A binder that meets helices and loops together must cover exposed nonpolar side chains while accommodating the charged and polar groups between them. That was the problem posed by this site on DprA-like DNA processing chain A from Actinomycetes, where tryptophans and a leucine lie among arginines. The binder was a nanobody, numbered here sequentially along its chain. All structures and binding outcomes were computed, and none was measured.

Target sequence: MADRPYRVLVTGSRDWDDERLVRRELARVWNDVRNPIIIVHGACPRGADRHAAQWVRDWPATGLGGVTEEAHPANWSLNGKRAGFIRNAQMVNLGADVCLAFIKNGSRGASHTAALAEQAGIPVRRWTA

Starting nanobody: EVQLVESGGGLVQPGGSLRLSCAASGRTSSIEAMAWFRQAPGQEREFVAGIKVRTGSTLYADSVRGRFTNSRDNSKNTLYLQMNSLRAEDTAVYYCAAVAFSDDDDDYYWRIDTYWGQGTLVTVSS

Here is the predicted structure of the unmutated complex.
């Protein structure tokens, strides 16, 4: 029976530009937790989601760090204008062991996801810009 | 700035055992994970077993789970791979790998630096 991956939920503003901070905090979590680890994010092509996805892909070979990603793109064709909100709630409902939130200028989407995670009992660590 | 030297490879019959060692030297305090990979002729290098230095947490490829045991002696900075119930398909050059995060003061977690050994040949044959 394989152990369940340690789940790190990343949420953040599409315009989050401090990639160094995102990478540093992911590495800190990685150092403190069990193998394997899975980085859960909303698949946004910019911002914190992009920084997290790139960090995962920078690992040199499958299995070396035990790091994978679980990307959750929004389904705009099915859910229209609410697709991002619905996707974020779905990610939180799947559960996570920790949530890292990178919120620029009070981003509504990132702030809402962080709040949902708190309501679900997921520990949340926040950075604001 | 990290050097890795593998040893312990050789010729063994099917069902036999071998123990590989990987000695790390240089800036070993920066190592965050170590692993074994292997490469058979004409094949891509594949992950075998890994270990996180700080927690001791291990991970195995499905093809070796239950037969191989990865362990590390922290006092000697040496990674071991105990290989039991060896099969012909385990024949490969086995490589030790280590991961360090960048050791620049402001970039410690910025980059993932990888180091590889030169490999040790394991041949499983009658």
């Amino acid at each position: 029976m394989a152990d369940r991956p340690y789940r790190v939920l990343v949420t953040g503003s599409r315009d989050w530009d401090d990639e160094r901070l995102v990478r540093r905090e992911l590495a800190r979590v990685w150092n403190d937790v069990r193998n394997p680890i899975i980085i859960v994010h909303g698949a946004c092509p910019r911002g914190a989601d992009r920084h997290a996805a790139q960090w995962v892909r920078d690992w040199p070979a499958t299995g070396l760090g035990g790091v994978t990603e679980e990307a959750h793109p929004a389904n705009w064709s099915l859910n229209g204008k609410r697709a991002g909100f619905i996707r974020n709630a779905q990610m939180v409902n799947l559960g996570a062991d920790v949530c890292l939130a990178f919120i620029k200028n009070g981003s509504r989407g990132a702030s809402h996801t962080a709040a949902l995670a708190e309501q679900a009992g997921i520990p949340v660590r926040r950075w604001t810009a | 700035e990290v050097q890795l030297v593998e040893s312990g490879g050789g010729l063994v019959q099917p069902g036999g055992s071998l123990r590989l060692s990987c000695a790390a030297s240089g800036r070993t305090s920066s190592i965050e994970a170590m692993a074994w990979f292997r490469q058979a002729p004409g094949q891509e290098r594949e992950f075998v077993a890994g270990i996180k230095v700080r927690t001791g947490s291990t991970l195995y490829a499905d093809s070796v789970r239950g037969r191989f045991t990865n362990s590390r002696d922290n006092s000697k900075n040496t990674l071991y791979l105990q290989m039991n119930s060896l099969r012909a398909e385990d024949t490969a050059v086995y490589y030790c790998a280590a991961v360090a995060f960048s050791d620049d003061d402001d970039d410690y977690y910025w980059r993932i630096d990888t180091y590889w050994g030169q490999g040790t040949l394991v041949t499983v044959s009658s």

Each design was made from the baseline, the best design so far, and compared with it. Every swap refers to the binder.

Y109E+W110Y changed neighboring CDR3 aromatics. Y109 lay against target R24, A27 and R28, while W110 touched target E19, R20 and R23 and hydrogen-bonded to R23 through its backbone. With these swaps, predicted association deteriorated. E109 only grazed the target, and Y110 touched target R20 and R24 without the hydrogen bond. Lost helix coverage probably outweighed any attraction between glutamate and the arginines.

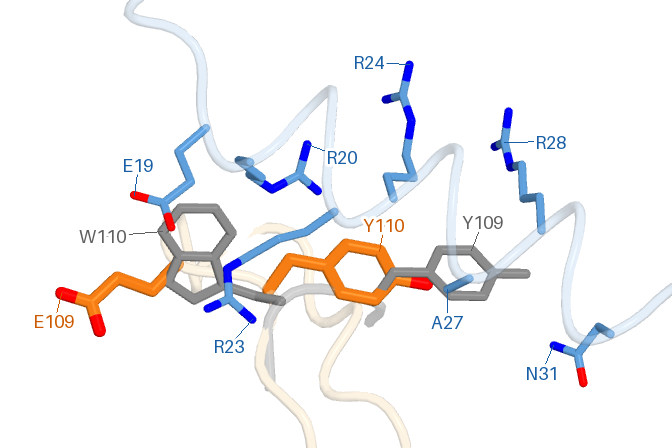
Y109E+W110Y near target R20, R23 and R24, with old side chains gray, new ones orange and target residues blue. Here and below, any dashes link polar atoms that lie close in one sampled model; the text goes by what most predictions agree on, which may be fewer bonds.

Y109T alone replaced the ring resting on target R24, A27 and R28. The variant was predicted to bind far worse and was dropped. No reliable pose emerged, so its contacts were unknown, but this baseline may have depended on the ring's reach.

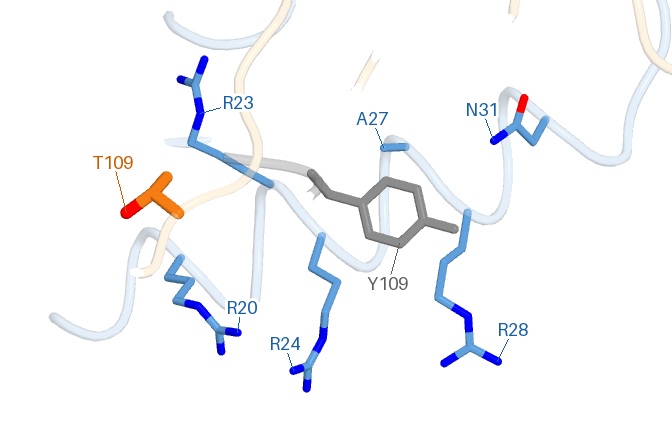
Y109T, laid onto the earlier design's pose, near target R24, A27 and R28.

V99Y enlarged a CDR3 residue touching target W59 and L64. The design underperformed the baseline in prediction. Y99 met target P60 and L64 but left W59, and binder W110 lost its hydrogen bond to target R23. The ring was probably too bulky and displaced the loop.

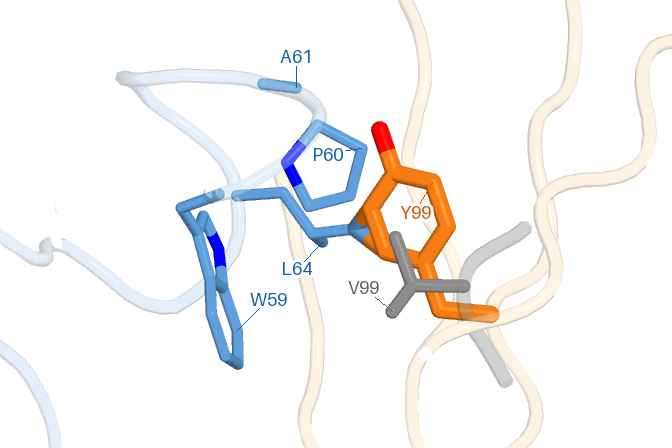
V99Y beside target W59, P60 and L64.

F101N removed a CDR3 ring nestled against target A27, W30 and W59. The expected effect on affinity was detrimental. N101 made no lasting contact, and binder V99 also lost target W59. A short polar amide presumably could not cover this hydrophobic patch.

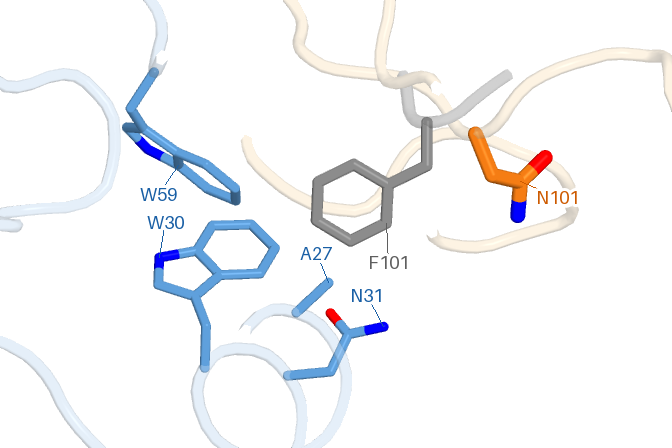
F101N beside target A27, W30 and W59.

S57N+I112L altered CDR2 and CDR3. S57 touched target R34 and hydrogen-bonded with target N35, while I112 lay against target D58 and W59. Modelled association weakened. N57 kept R34 but lost the hydrogen bonds, and L112 kept both partners. The lost bonds offered an explanation, but the pairing left the cause uncertain.

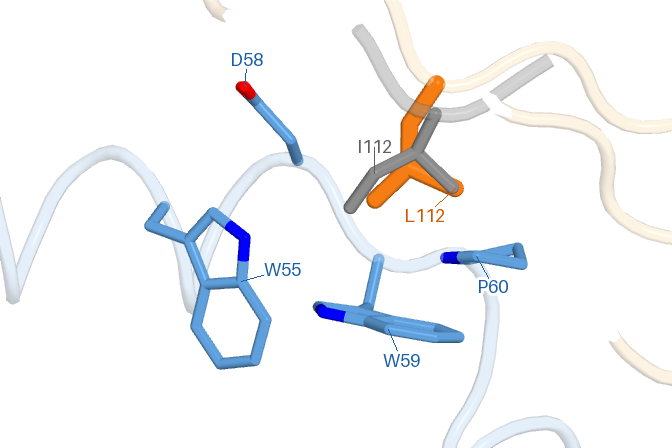
I112L beside target W55, D58 and W59.

I112L was then made alone, at the same contact with target D58 and W59. This variant was dropped, with far worse predicted binding. L112 retained only W59. Isoleucine's branch near the backbone may fit better here, although the contacts did not explain why leucine fared worse alone than with S57N.

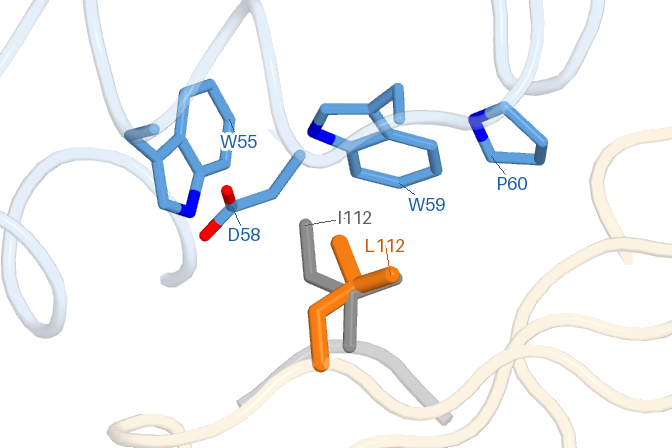
I112L alone, with target D58, W59 and P60.

E32A+W110F trimmed a CDR1 glutamate touching target W30 and the tryptophan beside target E19, R20 and R23. The design outperformed the baseline in prediction and replaced it. A32 still touched W30. F110 kept the backbone hydrogen bond and lay along target R23, R24 and A27, as binder Y109 withdrew from the latter two. Binder D103 and D105 gained salt bridges to target R20. The smaller ring may have let CDR3 settle differently, though neither swap could be credited alone.

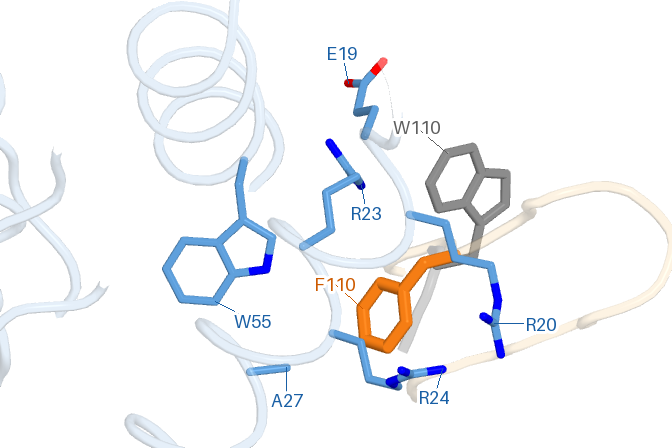
W110F among target R20, R23, R24 and A27.

Y109K+F110Y changed a tyrosine that now only brushed target R20 and the ring on target R23, R24 and A27. No effect on affinity was expected, and the baseline stayed. K109 reached target E19, while Y110 preserved the phenylalanine's contacts. A ring of similar size apparently served, and position 109 seemed less demanding now.

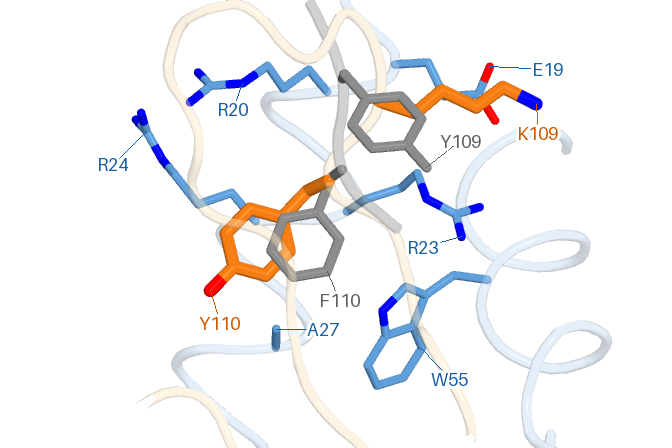
Y109K+F110Y near target E19, R23, R24 and A27.

R54Y+D105Y replaced charged residues: CDR2's R54 touched target N31 and paired with target D32, and D105 paired with target R20. Predicted association deteriorated. Y54 kept N31, Y105 had no stable partner, and both salt bridges disappeared. Lost charge pairing was a plausible cost, but could not be assigned to either position.

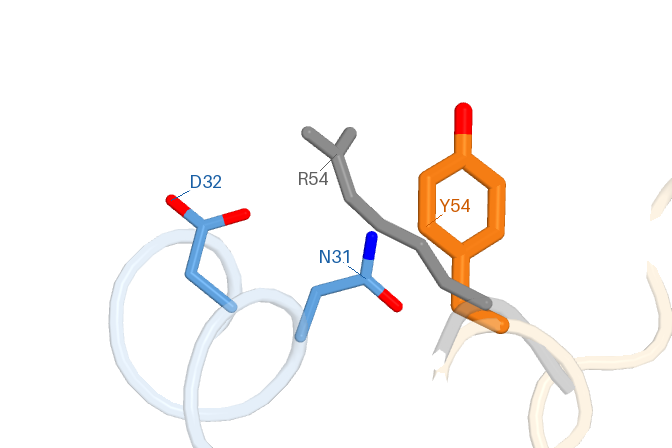
R54Y beside target N31 and D32.

R54S shortened the same arginine at target N31 and D32. The prediction showed no gain and no loss, so the swap was not kept. S54 hydrogen-bonded to both the backbone and side chain of N31, perhaps compensating for the salt bridge, while binder F110 slipped from target R24 and A27 toward R20.

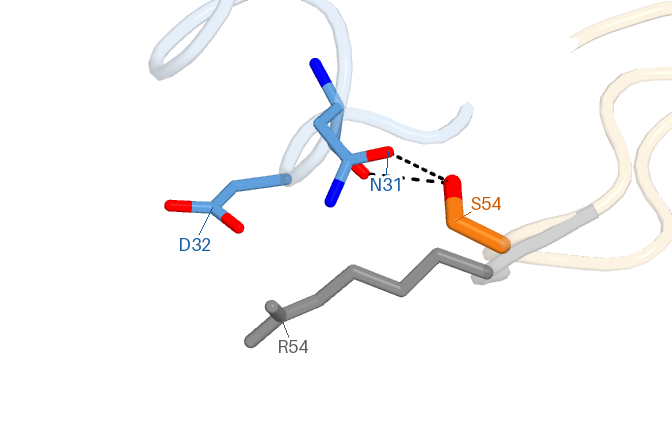
R54S beside target N31 and D32.

S57R+F110L changed the serine, now hydrogen-bonded to the backbone of target R34, and the ring on target R23, R24 and A27. The design fell below the baseline in prediction. R57 paired with target D3 and hydrogen-bonded to target N35, but brought positive charge close to R34. L110 touched target R20 and R23, giving up R24 and A27. Repulsion, reduced coverage or both could have been responsible.

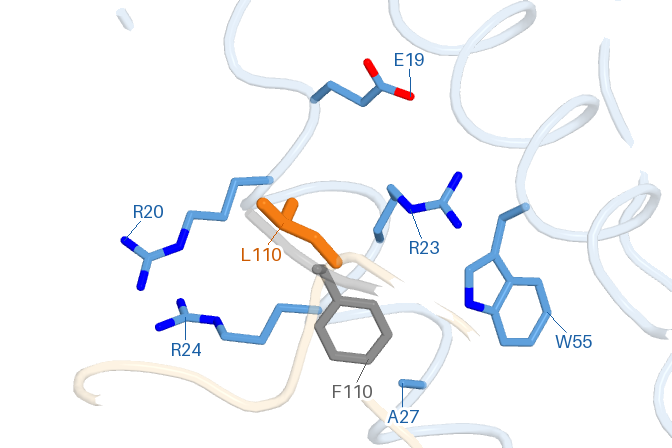
F110L among target R20, R23, R24 and A27.

F101Y+T114A added a hydroxyl to the ring on target A27, W30 and W59 and shortened the threonine touching target P60. The expected effect on affinity was unfavorable. Y101 lost W59, A114 had no steady partner, and binder V99 also left P60. Both swaps probably loosened the same nonpolar region.

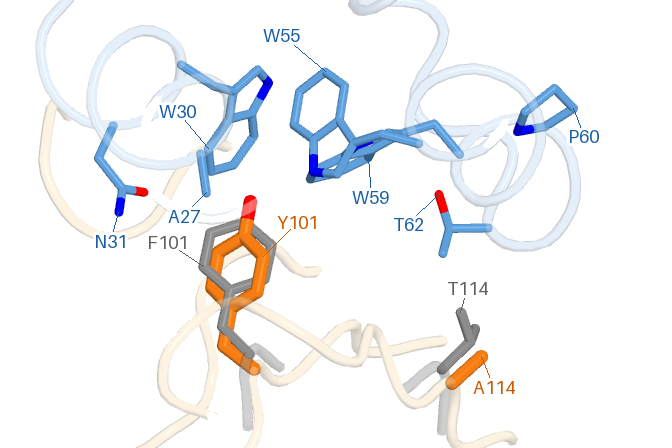
F101Y+T114A near target W30, W59 and P60.

Y108G+Y109T removed two CDR3 rings that only skimmed target R20. Predicted association improved, and this became the baseline. G108 and T109 remained just as peripheral, so the contacts did not explain the gain. Y109T had been very costly when the tyrosine lay along the helix; with F110 covering that surface, the ring was apparently dispensable.

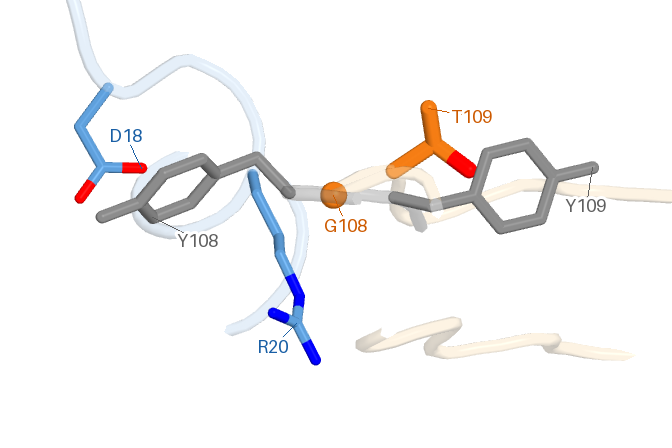
Y108G+Y109T near target D18 and R20.

R54S was tried on this baseline, where the arginine still touched target N31 and paired with target D32. The variant was predicted to bind better and was kept. S54 touched N31 and hydrogen-bonded to its backbone, and binder L59 gained target G65. Serine may suit this close approach, but why it helped only now was unclear, although this time binder F110 kept its contacts.

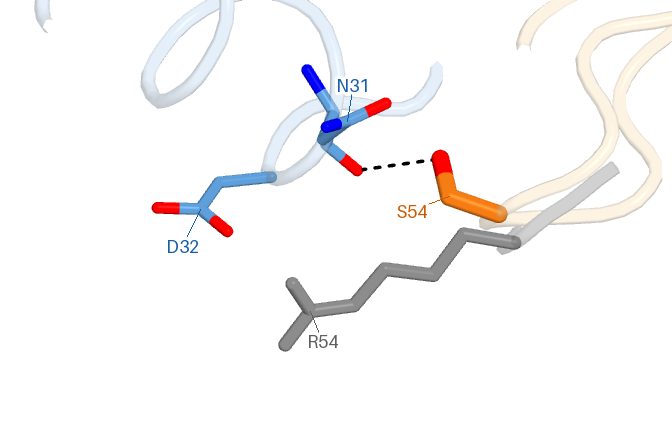
R54S on the later baseline, with target N31 and D32.

F110W restored tryptophan where phenylalanine touched target R20, R23, R24 and A27. The design ranked below the baseline in prediction. W110 kept those partners and the backbone hydrogen bond, while binder L59 lost target G65 and binder F37 gained target A61. The larger ring may have shifted the binder slightly; local contacts did not explain the decline.

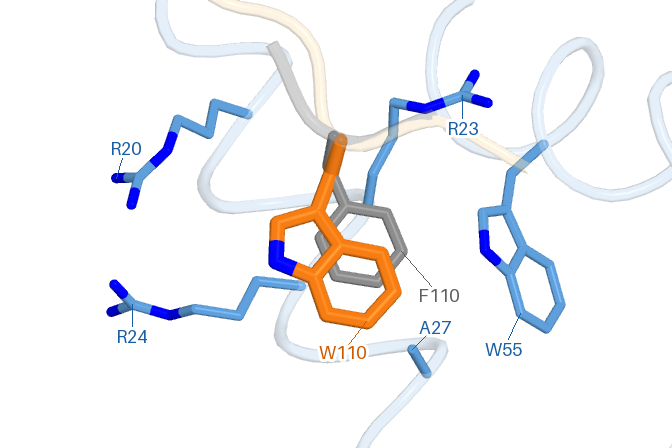
F110W among target R20, R23, R24 and A27.

F101Y+D104S changed the ring on target A27, W30 and W59 and an aspartate at the fringe of target R20. The expected effect on affinity was strongly detrimental. Y101 retained only A27, and S104 made no persistent contact. Salt bridges from binder D103 to target R24 and binder D105 to target R20 also vanished. The hydroxyl may have fitted poorly between the tryptophans, and the lost charge may have unsettled the loop.

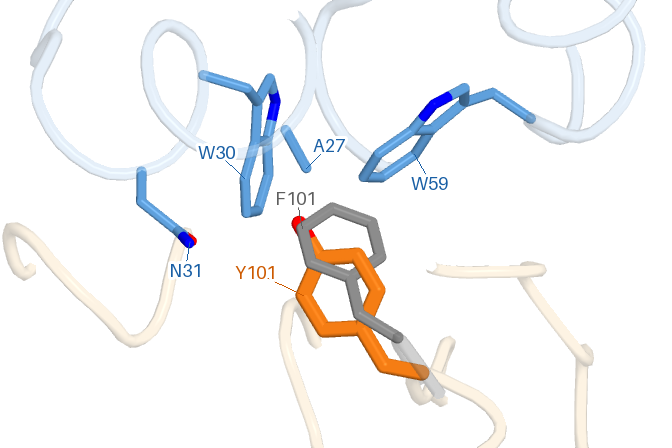
F101Y beside target A27, W30 and W59.

T55D put a charge on a CDR2 threonine that touched target R34 and hydrogen-bonded to it through its backbone. Modelled association worsened. D55 only grazed target V33 and R34, forming no salt bridge, and binder S57 lost its hold on R34. The fit of this turn evidently mattered more than a nominally complementary charge.

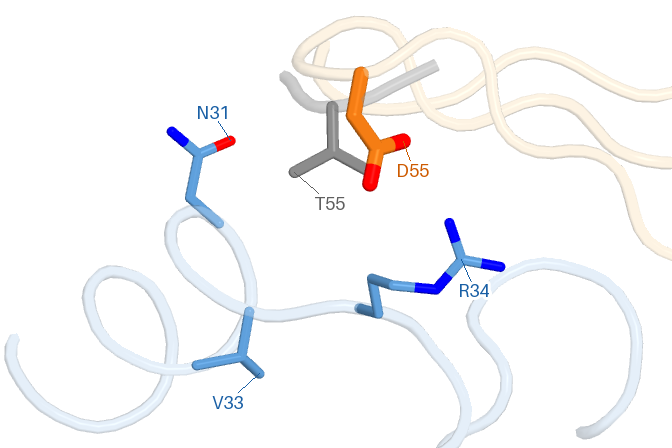
T55D beside target V33 and R34.

L59F enlarged the CDR2 leucine lying against target P36 and G65. The variant was dropped, with far worse predicted binding. F59 met target L64 instead, while binder S54 lost its packing against target N31 and binder T55 released target R34. The rigid ring probably pushed CDR2 out of position.

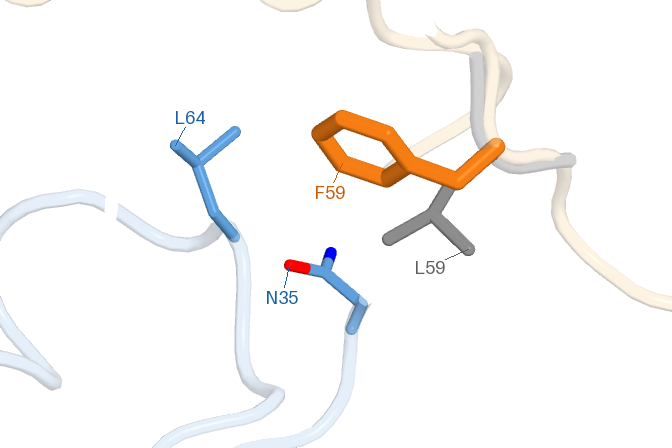
L59F near target N35 and L64, with the old binder laid onto the new pose.

The best design carried E32A+R54S+Y108G+Y109T+W110F. It was predicted to bind far better than the starting nanobody, with a confidently modelled interface.

Final nanobody: EVQLVESGGGLVQPGGSLRLSCAASGRTSSIAAMAWFRQAPGQEREFVAGIKVSTGSTLYADSVRGRFTNSRDNSKNTLYLQMNSLRAEDTAVYYCAAVAFSDDDDDGTFRIDTYWGQGTLVTVSS

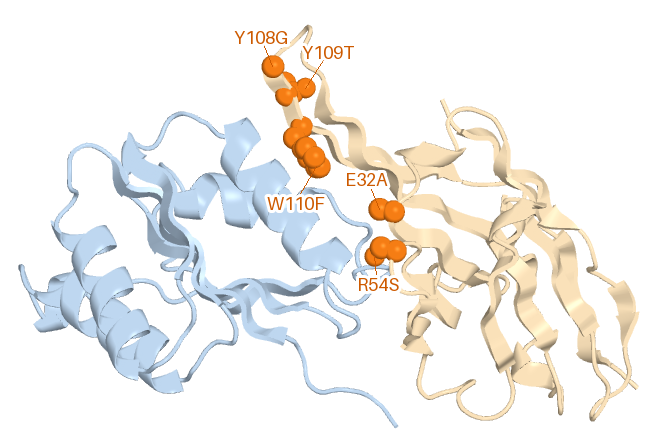
The final complex, with the target pale blue, the binder pale orange and side chains that differ from the start as orange spheres.

The predictions favored a closely fitted hydrophobic center: binder F101 against target A27, W30 and W59, with the compact, branched V99 and I112 also meeting W59. Binder T114 touched target P60, and binder A35, F37 and F47, never varied, surrounded target L64. Along the arginine-rich helix, the favored arrangement was phenylalanine at binder position 110, with tyrosine tolerated in one pairing, and aspartates at 103 and 105 to meet target R20 and R24. With F110 in place, binder positions 108 and 109 could be small.

In CDR2, the predictions favored small polar residues, S54, T55 and S57, hydrogen-bonding with target N31 and R34, alongside binder K52 bonded to the backbone of target W30 and V33, and binder L59 against target P36 and G65. They disfavored larger rings at binder positions 59, 99 and 110, polar groups at 101, leucine at 112 and aspartate at 55. On this surface, a side chain's fit generally counted for more than its size or charge alone.